A tryptophan in the loop at the target's C-terminus, flanked by a phenylalanine and a tyrosine, is the landmark of this site. The target is a DUF1320 domain-containing protein from Pseudoalteromonas, and the binder is a helical minibinder of 93 residues. All structures and outcomes described here are model predictions rather than experimental findings.

Target sequence: MFVSTSHTINTIGMHLLVQFAQGRFNSDSYATEEDLTTALLQSPTTELQQQIYDWFSTAKTNVDALIFGYVAKFSLSMDDIEQSLLPGLAADLMRYELCTNDADEGISKRRDNAIKQLEKIDKGVIQLKSSTPKLSSKTIKTIKPASQFNWSGY

Starting binder: GSSAEEILFEYKFKKHLKELKIFMIVFSKYRSEEVGKFLEKAYKELIKQKSLKEAIRVVKKYYKETEKKQGGEREALLNFLDMMAWFLEENFQ

Computed backbone of the complex, before any changes:
Amino acid sequence: MFVSTSHTINTIGMHLLVQFAQGRFNSDSYATEEDLTTALLQSPTTELQQQIYDWFSTAKTNVDALIFGYVAKFSLSMDDIEQSLLPGLAADLMRYELCTNDADEGISKRRDNAIKQLEKIDKGVIQLKSSTPKLSSKTIKTIKPASQFNWSGY
Amino acid sequence: GSSAEEILFEYKFKKHLKELKIFMIVFSKYRSEEVGKFLEKAYKELIKQKSLKEAIRVVKKYYKETEKKQGGEREALLNFLDMMAWFLEENFQ
């Protein structure tokens, strides 16, 4: 929901992700950039690639669940989420979650700041609505969802 | 034998079922018991599907049912079901 696999890779960087994956799995093989690309952006086909996929998916589940725990009461649309600070907070939380054994001070501070911002959102100090459509009382006649899935073709 | 697409979907879908269930449980805490039962029924149907297209058709079915409803939870439930469809498409193509 909040975590995007491609956004996470782009934000963290593939080289750092490969580094995070090393020595983490019950395997004699070293993880390569090709292993991460195959596992996360295509289809895991080897045991190592399945372990990489499972590792990343578990982190994604934990981060998505954490964020949703703070914001589920707001009934956000996908556009509200995409226009908010939540995707950036998700990336910071993913970086921490994926590097659990050797988080440096910078990664830990980004996590702490993300949690503080989520607490402010929960309390109403920070508002999550996308930038309000240029407000005009005279144009309230037509109200559309901020984002809508394209159901055609299904 | 299953197609390569069906095998990939089943593997990925099983890995994301926990997240889907957590989202439905957390969302339901802020809603009526009726919404909780509605989403549980949707989840039970959703876990049986073998392709992305079939899974999204299940979400579409419950979205269309929700469009016919009245009351204050209608828009929140429509937003949640829309989000579920985006989640499925993003994670499975």
């Amino acid at each position: 929901m909040f975590v995007s696999t491609s956004h996470t890779i782009n934000t963290i960087g593939m080289h750092l992700l490969v580094q995070f994956a090393q020595g983490r799995f019950n395997s004699d093989s070293y993880a390569t950039e090709e292993d991460l690309t195959t596992a996360l952006l295509q289809s895991p086909t080897t045991e190592l690639q399945q372990q990489i996929y499972d590792w990343f998916s578990t982190a994604k589940t934990n981060v998505d669940a954490l964020i949703f725990g703070y914001v589920a009461k707001f009934s956000l649309s996908m556009d509200d989420i995409e226009q908010s600070l939540l995707p950036g907070l998700a990336a910071d939380l993913m970086r921490y979650e994926l590097c659990t054994n050797d988080a440096d001070e910078g990664i830990s501070k980004r996590r702490d700041n993300a949690i503080k911002q989520l607490e402010k959102i929960d309390k109403g100090v920070i508002q999550l609505k996308s930038s309000t459509p240029k407000l005009s009382s005279k144009t309230i006649k037509t109200i559309k969802p901020a984002s809508q899935f394209n159901w055609s073709g299904y | 034998g299953s197609s390569a697409e069906e095998i990939l979907f089943e593997y990925k879908f099983k890995k994301h079922l926990k997240e889907l269930k957590i989202f439905m449980i957390v969302f339901s805490k802020y809603r009526s018991e009726e919404v909780g039962k509605f989403l549980e029924k949707a989840y039970k149907e959703l876990i049986k599907q073998k392709s992305l297209k079939e899974a999204i058709r299940v979400v579409k079915k419950y979205y269309k049912e929700t469009e016919k409803k009245q009351g204050g939870e209608r828009e929140a439930l429509l937003n949640f079901l829309d989000m579920m469809a985006w989640f499925l498409e993003e994670n499975f193509q």

At the start, binder helices 3 and 4 hold the target's aromatic tail of F149, W151 and Y154. Binder helix 1 runs along a helical face of the target, from the polar region around Y53 and D54 to the hydrophobic patch at F68. Each variant is made from the best design so far and compared with it.

The first variant, K60E in binder helix 3, has far lower predicted affinity. The lysine lies against target W151 and hydrogen-bonds to the backbone of Y154; with glutamate, the model cannot place the binder reliably. Y154 ends the target chain, so a negative charge is probably unwelcome beside its terminal carboxylate.

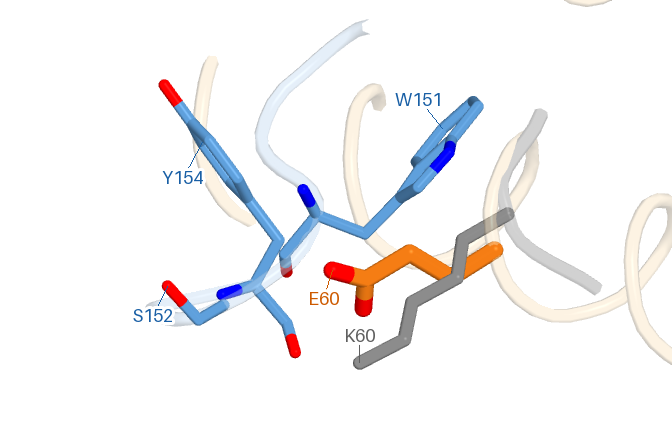
K60E overlaid on the earlier pose near target W151 and Y154, with the old side chain gray, the new one orange and target residues blue. Here and below, any dashes link polar atoms that lie close in one sampled model; a bond that most other predictions lack is treated as absent in the text.

With A76L+D82N in helix 4, predicted affinity is far lower, and the binding mode becomes uncertain. Binder A76 only grazes target S75, while D82 rests on target F149 and hydrogen-bonds to its backbone. Either the added bulk or the lost charge could be responsible.

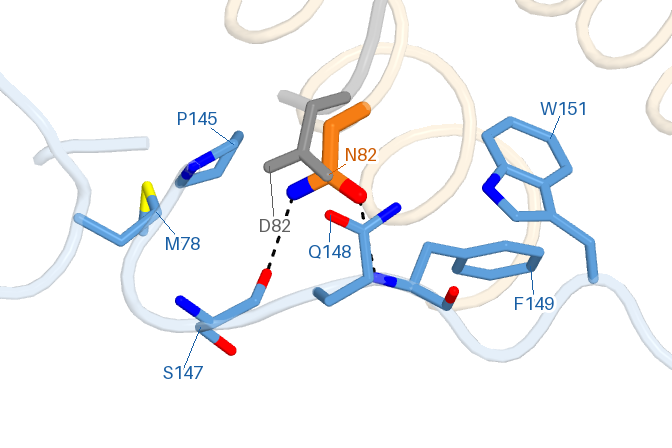
D82N beside target S147, Q148 and F149.

Y11I+I56M lowers predicted affinity. In helix 1, binder Y11 lies on target Y53 and hydrogen-bonds to D54, whereas isoleucine makes no lasting contact. In helix 3, methionine keeps the contacts of I56 with target F149 and Y154 but loses W151, and binder K53 and R57 let go of Y154. Both ends of the interface appear to loosen.

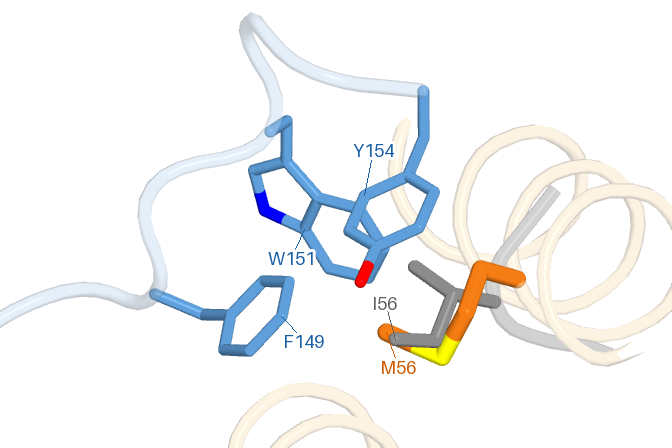
I56M among target F149, W151 and Y154.

V26I, in helix 1, gives far higher predicted affinity and becomes the best design so far. Valine touches only target F68, while isoleucine, one carbon larger, also reaches A65, probably filling a small hydrophobic gap. In the nearby binder loop, R31 trades a hydrogen bond to target S75 for one to the backbone of A72.

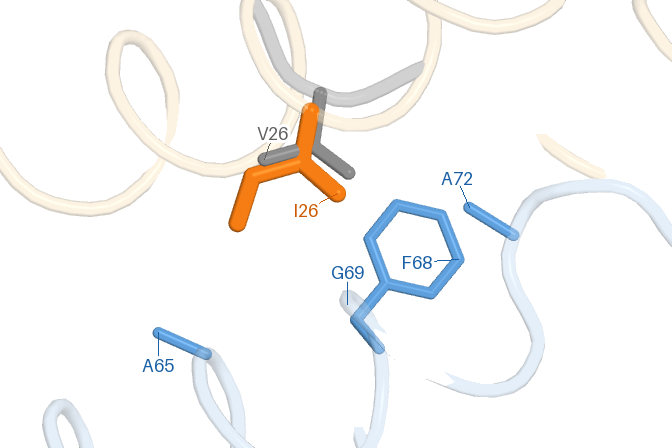
V26I near target A65, F68 and A72.

For K15F+I56V, predicted affinity is far lower, and no dependable complex emerges. Binder K15 in helix 1 had rested on target S57, and I56 on the aromatic tail. Phenylalanine may suit that polar region poorly, or valine may be too short to support the tail's rings.

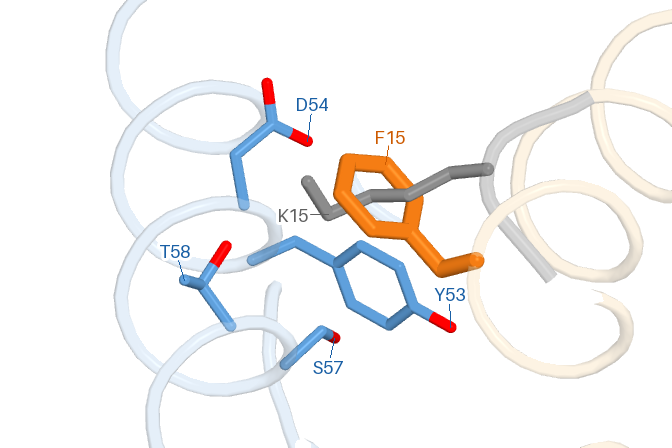
K15F near target Y53, D54 and S57.

The variant I26M+M83L is far lower in predicted affinity. Methionine at binder position 26 keeps target F68 but gives up A65. In helix 4, leucine retains the contacts of M83 with target M1, M78 and I81. The visible loss is at position 26, suggesting that the compact, branched isoleucine fits better, though the leucine may share the blame.

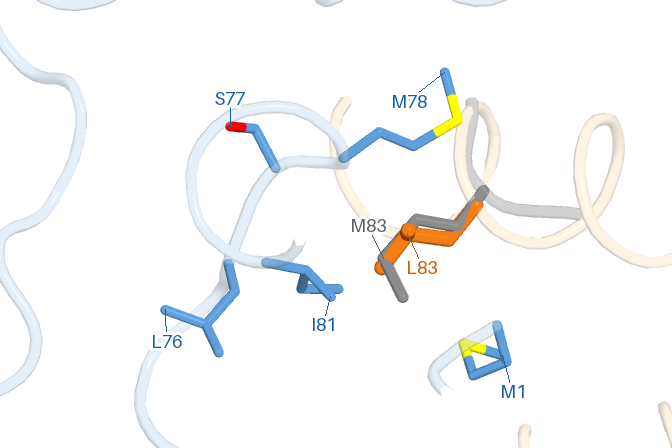
M83L among target M1, M78 and I81.

A76M+F87I, both in helix 4, leaves predicted affinity far lower and the binder's placement in doubt. Binder A76 had only brushed target S75, and F87 had only brushed target M1 and K60. Such marginal contacts do not explain the result.

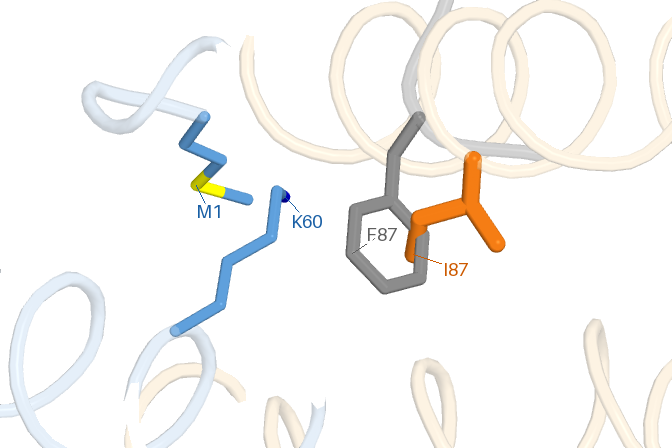
F87I overlaid on the earlier pose near target M1 and K60.

Predicted affinity is higher with K15H+F23L, and both helix 1 edits are carried forward. Where lysine touched only target S57, histidine also meets Y53 and D54 and hydrogen-bonds to D54, offering both a ring and a polar group. Leucine at position 23 keeps target M1 and exchanges D64 and A65 for F68, a more hydrophobic partner. Binder L8 and F87 also settle against target S43 and M1, respectively. Neither edit can be credited alone.

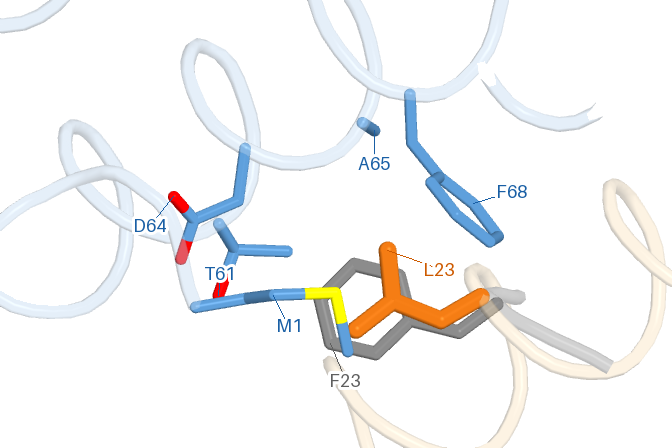
F23L near target M1, D64, A65 and F68.

E19T+D82E raises predicted affinity, making this variant the best design so far. In helix 1, binder E19 forms a salt bridge with target K60 but sits close to the like charge of D64. Threonine gives up both while keeping a hydrogen bond to T61, and binder N91 now hydrogen-bonds to target K60. In helix 4, E82 keeps the contact and backbone hydrogen bond with target F149 but loses those D82 made around S147 and Q148. Relief of charge repulsion may outweigh the lost bonds, although the two edits are not separated.

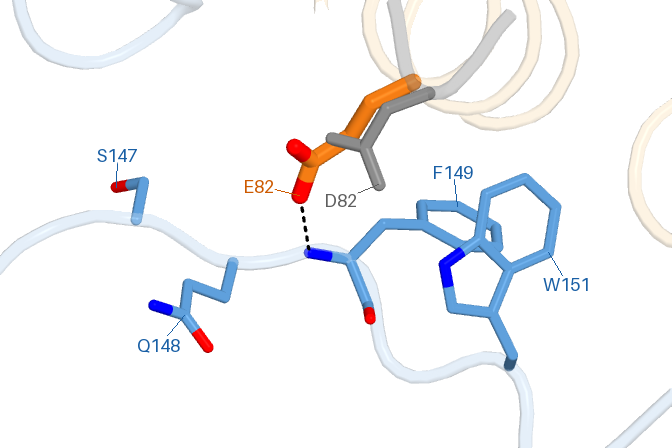
D82E beside target S147, Q148 and F149.

W86F, in helix 4, leaves predicted affinity about the same and is not kept. Phenylalanine meets target M78, Q148 and F149 just as tryptophan does, so the smaller ring seems sufficient.

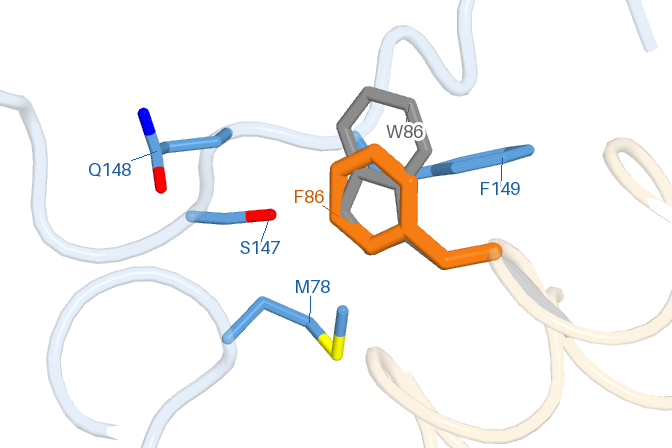
W86F near target M78, Q148 and F149.

Y11H+R31G yields far lower predicted affinity. By now binder Y11 lies against target P44, Q50 and Y53, hydrogen-bonding to D54 and the Q50 backbone. Binder R31 touches target K73 and bonds to the A72 backbone. Neither replacement holds a lasting contact, and binder H16 loses its hydrogen bond to target Y53. Histidine may lack tyrosine's reach, and glycine has no side chain to offer.

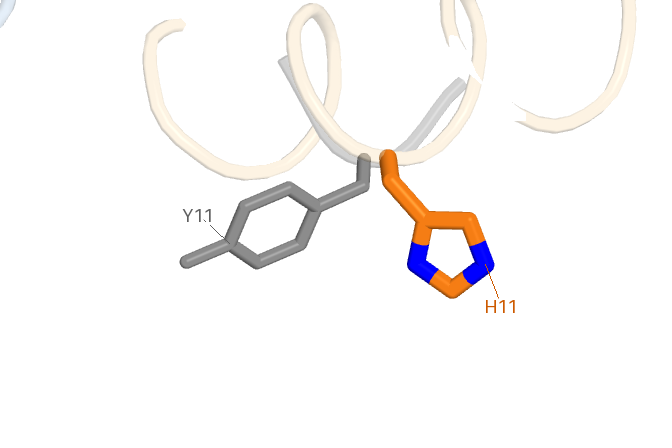
Y11H with the old binder overlaid on the new pose, where no target residue is near enough to draw.

With F87A alone, predicted affinity is far lower. The binder's ring rests on target M1, which alanine does not hold. Distant hydrogen bonds also disappear, from binder H16 to target Y53 and from binder R31 to target A72, suggesting that F87 helps seat the whole binder.

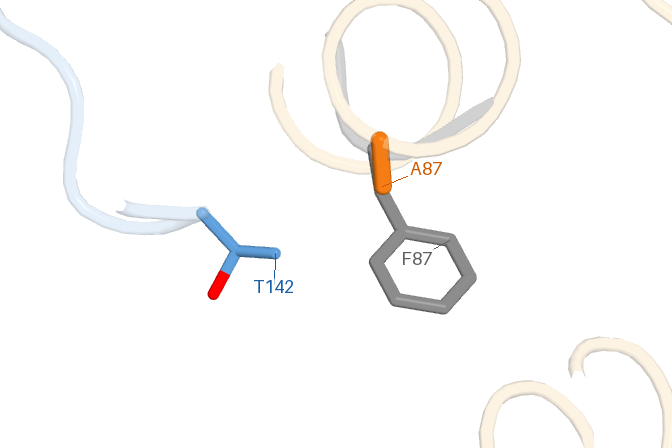
F87A with the old binder overlaid on the new pose, near target T142.

V35A+W86F makes little difference to predicted affinity, and neither edit is retained. Binder position 35, in helix 2, has no persistent target contact as valine or alanine. F86 again preserves the contacts with target M78, Q148 and F149.

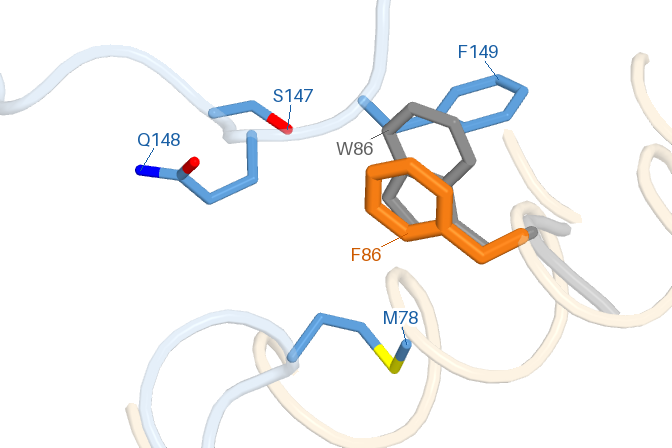
W86F, from the V35A+W86F variant, beside target M78, Q148 and F149.

A55L, in helix 3, has far lower predicted affinity, with no trustworthy placement on the target. Binder A55 makes no regular target contact, so the interface offers no direct explanation. Leucine might crowd the binder's own core and displace the helix that holds the target's tail.

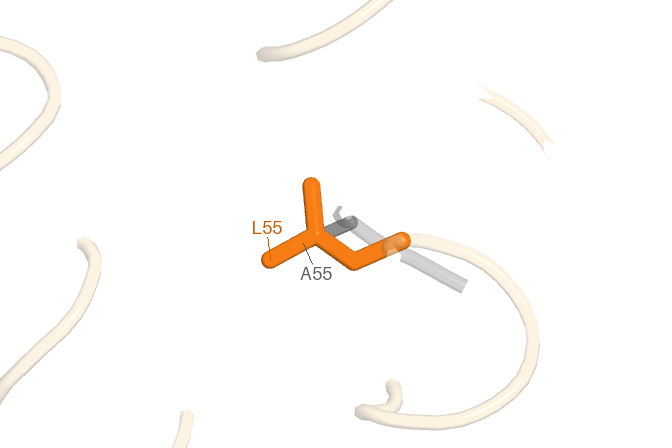
A55L overlaid on the earlier pose, with no target residue near enough to draw.

Predicted affinity is essentially unchanged by L8I+W86F, so the best design so far stands. Early in helix 1, binder L8 touches target S43 and P44, while isoleucine keeps only S43. F86 retains the tryptophan's partners. The P44 contact from this position appears dispensable.

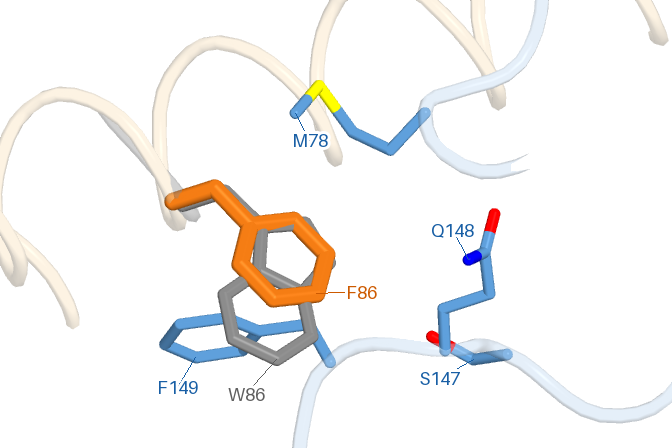
W86F, from the L8I+W86F variant, near target M78, Q148 and F149.

Y11R+F87S comes out far lower in predicted affinity. Arginine keeps only a contact with target Q50, forming no salt bridge with D54 despite its charge, and serine scarcely reaches target M1. Binder L8 loses target S43, and binder H15 and H16 lose their hydrogen bonds to target D54 and Y53. Since F87A is damaging alone, the loss of that ring could account for much of this.

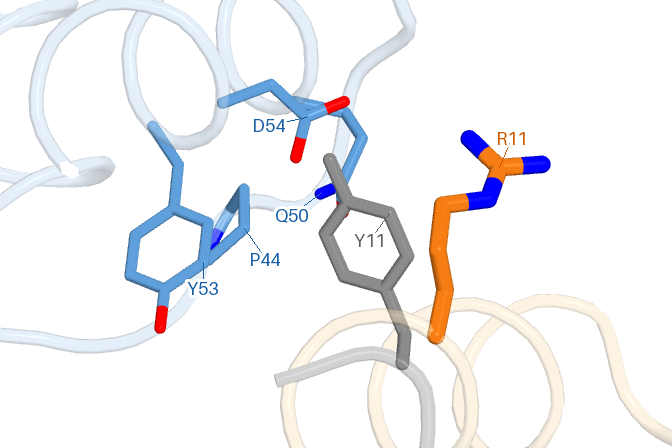
Y11R near target P44, Q50, Y53 and D54.

N91E, near the end of helix 4, makes predicted affinity far lower and leaves the complex ill defined. Binder N91 hydrogen-bonds to target K60, so glutamate might seem to offer a salt bridge. The contacts do not explain the outcome, though added negative charge beside binder E89 and E90 may be unfavorable.

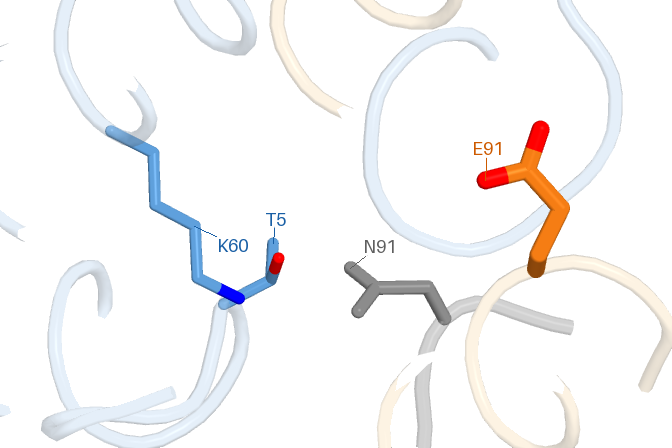
N91E overlaid on the earlier pose near target T5 and K60.

The best design overall carries K15H+E19T+F23L+V26I+D82E. Its predicted affinity is far higher than that of the starting binder, and its interface is modelled with confidence.

Final binder: GSSAEEILFEYKFKHHLKTLKILMIIFSKYRSEEVGKFLEKAYKELIKQKSLKEAIRVVKKYYKETEKKQGGEREALLNFLEMMAWFLEENFQ

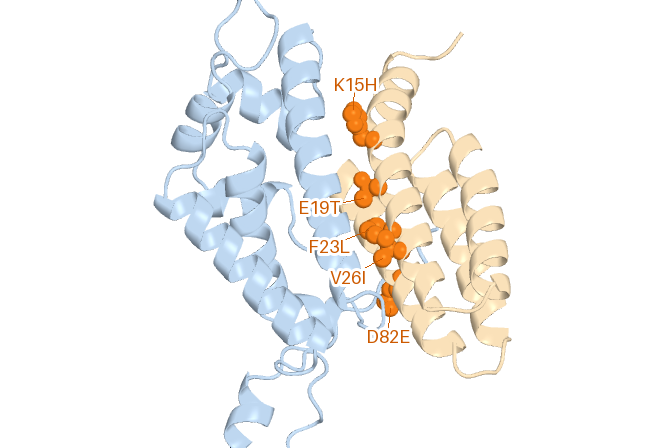
The final complex, with the target pale blue, the binder pale orange and side chains that differ from the start as orange spheres.

The predictions favor a binder that covers both the target's aromatic tail and its helical face. At the tail, they favor lysine at binder position 60, isoleucine at 56, an acidic residue at 82 and either tryptophan or phenylalanine at 86. Around target M1, A65 and F68, they favor closely fitted hydrophobic side chains, most clearly isoleucine at binder position 26 and phenylalanine at 87, accompanied by L23 and M83. The polar part of the face suits side chains that hydrogen-bond: binder Y11 and H15 at target D54, T19 at target T61, and N91 at target K60. Binder R31 adds a bond to the target's A72 backbone. The preferences at binder positions 11, 15, 19, 23, 31, 56, 82 and 83 rest on paired edits and are less certain.

The predictions disfavor glutamate at binder positions 60 and 91, a small side chain at 87, and leucine at 55. With the same caution about paired edits, they also argue against enlarging binder A76, replacing Y11, or placing an acid next to target D64.